The target was proteasome subunit beta.

Target sequence: MDTAISLAGKDFVLSAADVTAARSIVVMKEDQDKIQELDRFRLLSAGGDLGDVAQFTEYIQRNVHLYELRAGTSLSTRQIAHFIRGELARALRERPYEINLILGGYDQGEGTSLYYIDYLGSLHMMKYTAQGYAAYFVLSTLDRLYRPNMNLEEALEVLRACLDEMGRRFLLKQRHFMVKIADERGVRVLENAFVDASGTPTSSVTGAAAAAATS

Starting binder: MPDINNLKSYLSDEEYKEFFKEFFKRADKYLEEVEEKGPGLYTEKDIEKEFERIEAEVLDEILKKR

All structures and outcomes here were computed, and none was tested experimentally.

## Variant 1

The swaps F23I, E35D and E52R were together predicted to impair binding, so the starting binder remained the baseline. In helix 2, I23 still lay against target Y136, but the shorter D35 hardly reached target F170, which also lost binder V34 and P39. Position 52 in helix 3 only grazed the target either way.

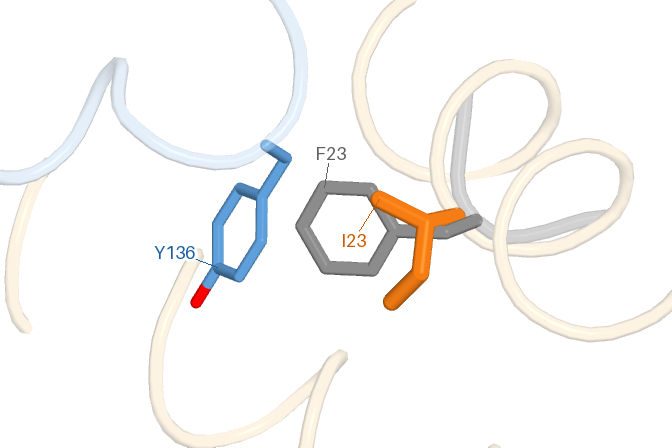
F23I beside target Y136, with the old side chain gray, the new one orange and target residues blue. Here and below, any dashes link polar atoms that lie close in one sampled model; the description keeps to bonds found in a majority of the models.

## Variant 2

F24I, in helix 2, was predicted to improve binding and joined the baseline. The phenylalanine had rested on target F137 and S140, whereas isoleucine only brushed these and R169. Lighter contact does not explain the gain, though a smaller side chain may have let the helix settle more comfortably.

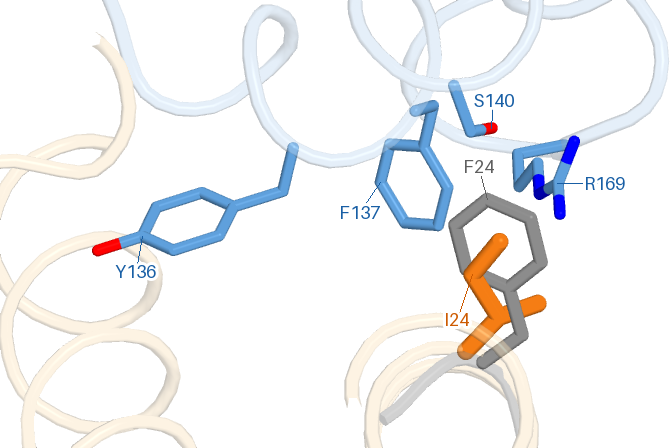
F24I with target Y136, F137, S140 and R169.

## Variant 3

Predicted binding improved with S9N, E35R and E55A, and all were carried forward. N9 in helix 1 came just within reach of target H124. Position 35 traded contact with target F170 for a hydrogen bond to the backbone of R168. In helix 3, A55 stayed against target Y136 without the glutamate's hydrogen bond, perhaps sparing a charge from partial burial. No swap could be credited alone.

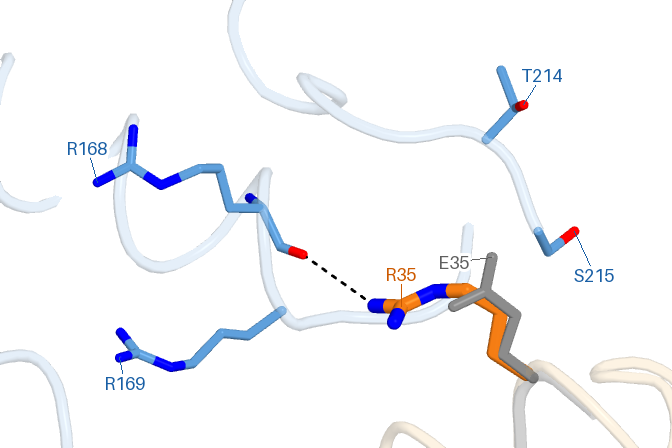
E35R near target R168 and R169, with the old binder laid onto the new pose.

## Variant 4

I4P, in helix 1, was predicted to impair binding. Proline kept the isoleucine's contacts with target Y136 and L139 and added A135, but binder F51 came away from Y136. Its rigid backbone may have shifted the neighboring packing.

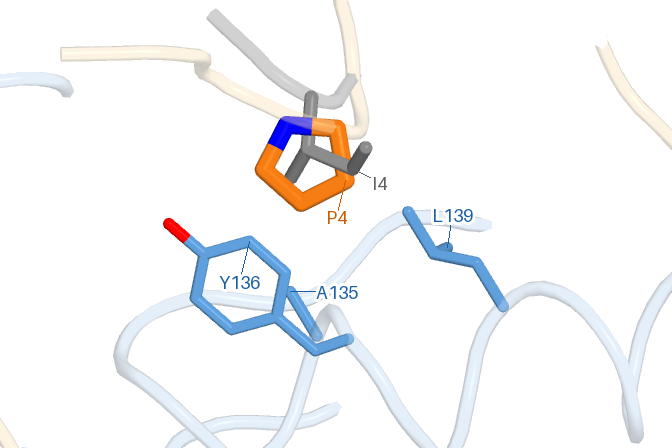
I4P with target A135, Y136 and L139.

## Variant 5

Combining K17E with the reversions N9S and R35E impaired predicted binding. E35 returned to target F170 but gave up the backbone hydrogen bond to R168, which a glutamate side chain cannot donate. That loss was a plausible cause, since positions 9 and 17 made little or no contact.

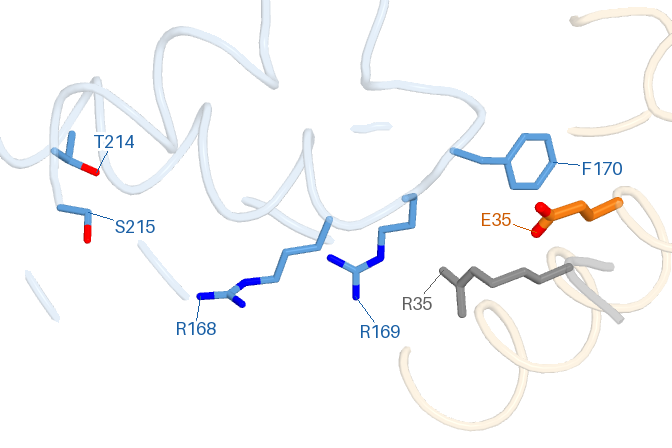
R35E beside target R168, R169 and F170.

## Variant 6

E48W, in helix 3, was predicted to impair binding. Tryptophan retained contact with target M1 and Y133 and also reached G132 and Y136. The wider footprint did not account for the result, although the ring may have been too bulky for this site.

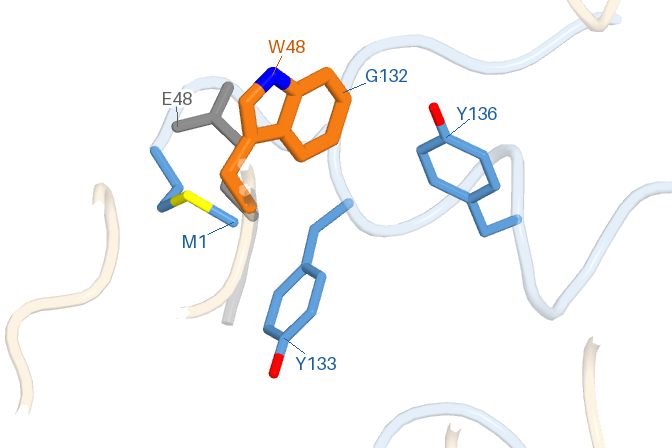
E48W with target M1, G132, Y133 and Y136.

## Variant 7

Together, N5H, F20W and F23L were expected to impair binding. In helix 1, N5 had hydrogen-bonded to target T129 and the A130 backbone; histidine kept only the latter bond, and binder D3 lost target Y116. In helix 2, W20 added contact with target L139, but L23 surrendered most of the phenylalanine's packing against Y136 and F137.

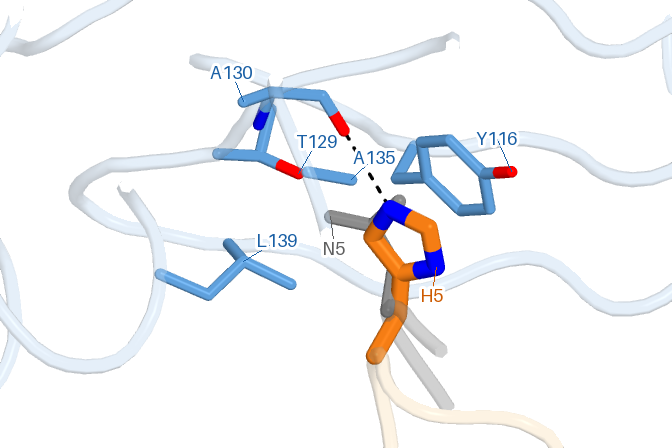
N5H among target Y116, T129 and A130.

## Variant 8

L31Q, R35Q and E44L impaired computed binding. Q31 in helix 2 gained hydrogen bonds to the backbone of target R169 and L171, while Q35 lost steady contact. In helix 3, position 44 exchanged target Y133 and a salt bridge with R175 for packing against S24 and L172. The new contacts apparently did not repay those of the charged residues.

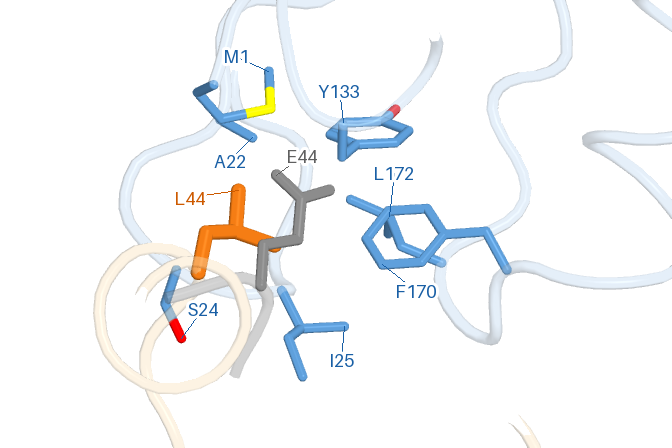
E44L with target M1, S24, Y133 and L172.

## Variant 9

N6L, K8P and E44D were predicted to improve binding and entered the baseline. In helix 1, L6 replaced a hydrogen bond to target D118 with packing against Y116 and H124, whose rings suit a nonpolar neighbor. P8 lost the lysine's bonds to target Y128 and D143, but binder K17 took over the salt bridge to D143. D44 stayed against target Y133 and exchanged the R175 salt bridge for a hydrogen bond to the M1 backbone. The swaps' separate contributions were unresolved.

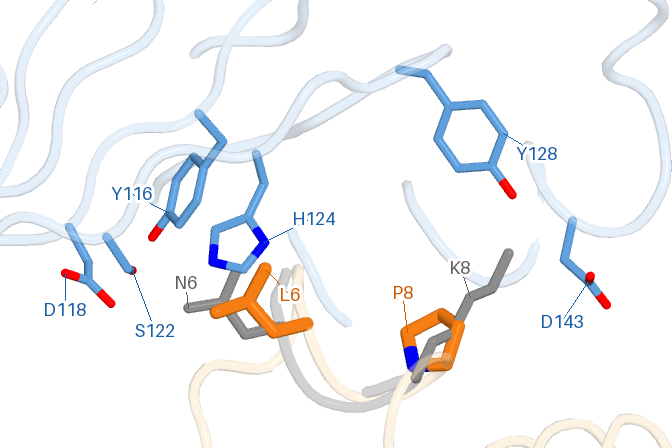
N6L and K8P with target Y116, D118, H124, Y128 and D143.

## Variant 10

D3Q, K17E and P39G were predicted to impair binding greatly. In the opening loop, Q3 kept the hydrogen bond to target Y116 but lost the packing, while G39, in another loop, merely skimmed target L172. K17E in helix 2 removed the salt bridge to target D143. With binder K8 already gone, this charge reversal probably cost more than in variant 5.

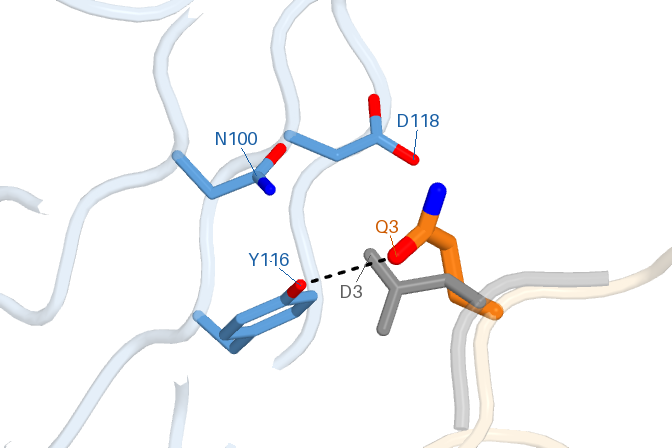
D3Q near target N100, Y116 and D118.

## Variant 11

Modelled binding was severely impaired by N5V, Y16N and R35E. Valine, lacking a polar side chain, lost the hydrogen bonds to target T129 and A130 and lay against Y136 instead; binder D3 also left target Y116. The small N16 scarcely reached target D143, where tyrosine had rested. E35 met target F170 but forfeited L171 and the arginine's backbone bond, by then made to R169.

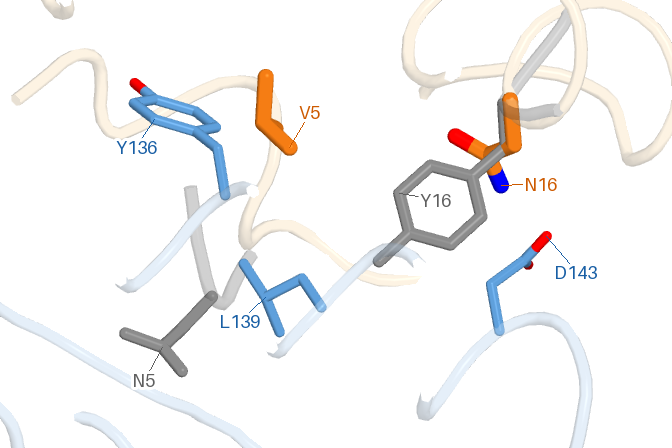
N5V and Y16N with target Y136, L139 and D143, the old binder laid onto the new pose.

## Variant 12

I4M, D44F and E48V were expected to impair binding sharply. Binder M4 held target Y136 but lost L139. F44 lay against target M1 and Y133 without the aspartate's hydrogen bond, and V48 largely withdrew from Y133. Helix 2 lost packing too, suggesting a disturbance beyond the swapped sites.

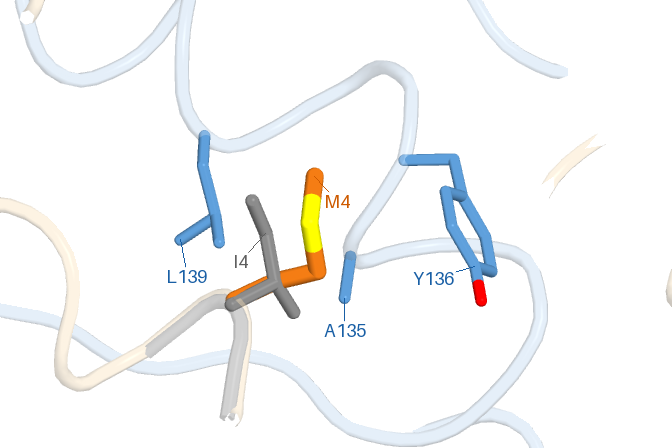
I4M beside target A135, Y136 and L139.

## Variant 13

F20M, F23Y and D44G greatly impaired predicted binding. F20 had spanned target Y136, L139 and S140, but methionine reached only S140. Y23 lost target F137, G44 made no lasting contact, and the salt bridge from binder K17 disappeared. Thinner packing around the target's aromatic residues was a likely contributor.

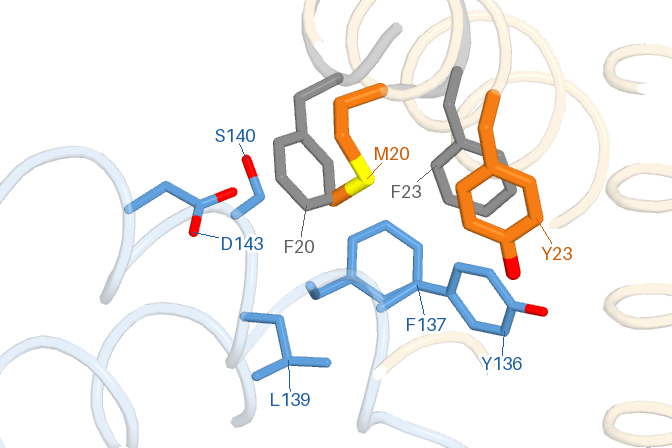
F20M and F23Y with target Y136, F137, L139 and S140.

## Variant 14

I4F, D28V and I47M were predicted to impair binding severely. F4 added target A135 to the isoleucine's contacts, while binder F23 lost target F137. V28 in helix 2 still touched target R169 but could not form the aspartate's salt bridge, and M47 in helix 3 lost target Y133. These losses may have outweighed the added contact.

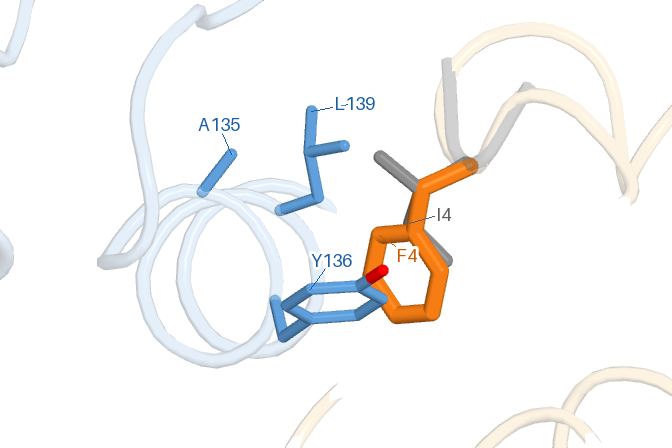
I4F with target A135, Y136 and L139.

## Variant 15

T43S left predicted binding essentially unchanged and was not kept. Neither side chain at this loop position made steady contact with the target.

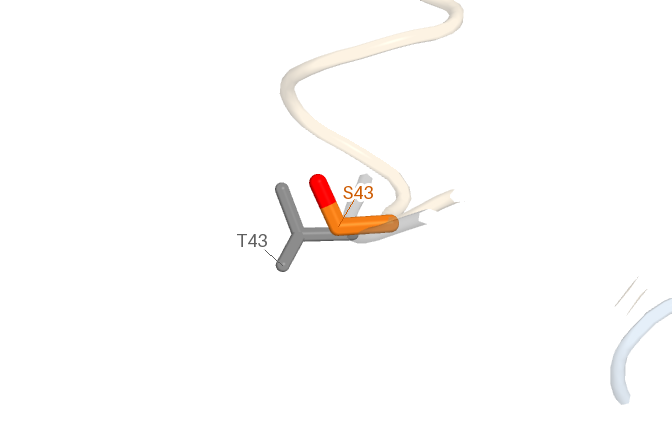
T43S, with no target residue close enough to draw.

## What the predictions favored

The best design was variant 9, which carried N6L, K8P, S9N, F24I, E35R, E44D and E55A. It was predicted to bind far better than the start, through a confidently modelled interface.

Final binder: MPDINLLPNYLSDEEYKEFFKEFIKRADKYLEEVREKGPGLYTDKDIEKEFERIAAEVLDEILKKR

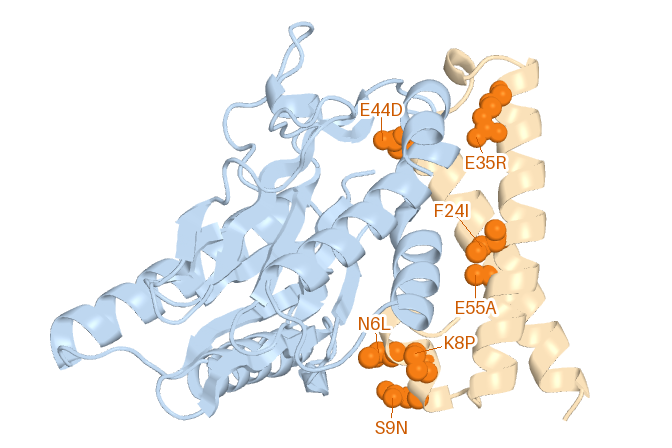
The final complex, with the target pale blue, the binder pale orange and side chains that differ from the start as orange spheres.

The predictions favored a nonpolar cover over target Y133, Y136, F137 and L139, supplied by the binder's aromatic F20, F23 and F51, branched I4, I24 and I47, and small A27 and A55. Single swaps supported isoleucine over phenylalanine at 24 and argued against proline at 4 and tryptophan at 48, so fit seemed to matter more than bulk.

Around this core, the favored binder placed D3 and L6 on target Y116 and used N5 to hydrogen-bond to target T129 and A130. It offered target D143 a positive K17 and an aromatic Y16, gave target R169 a negative D28, and bonded to the target backbone through R35 and D44. The predictions disfavored acids at 17 and 35, nonpolar replacements at 5, 28 and 44, and loss of phenylalanine at 20 and 23, although these lessons came from combined swaps and were less certain for any one position.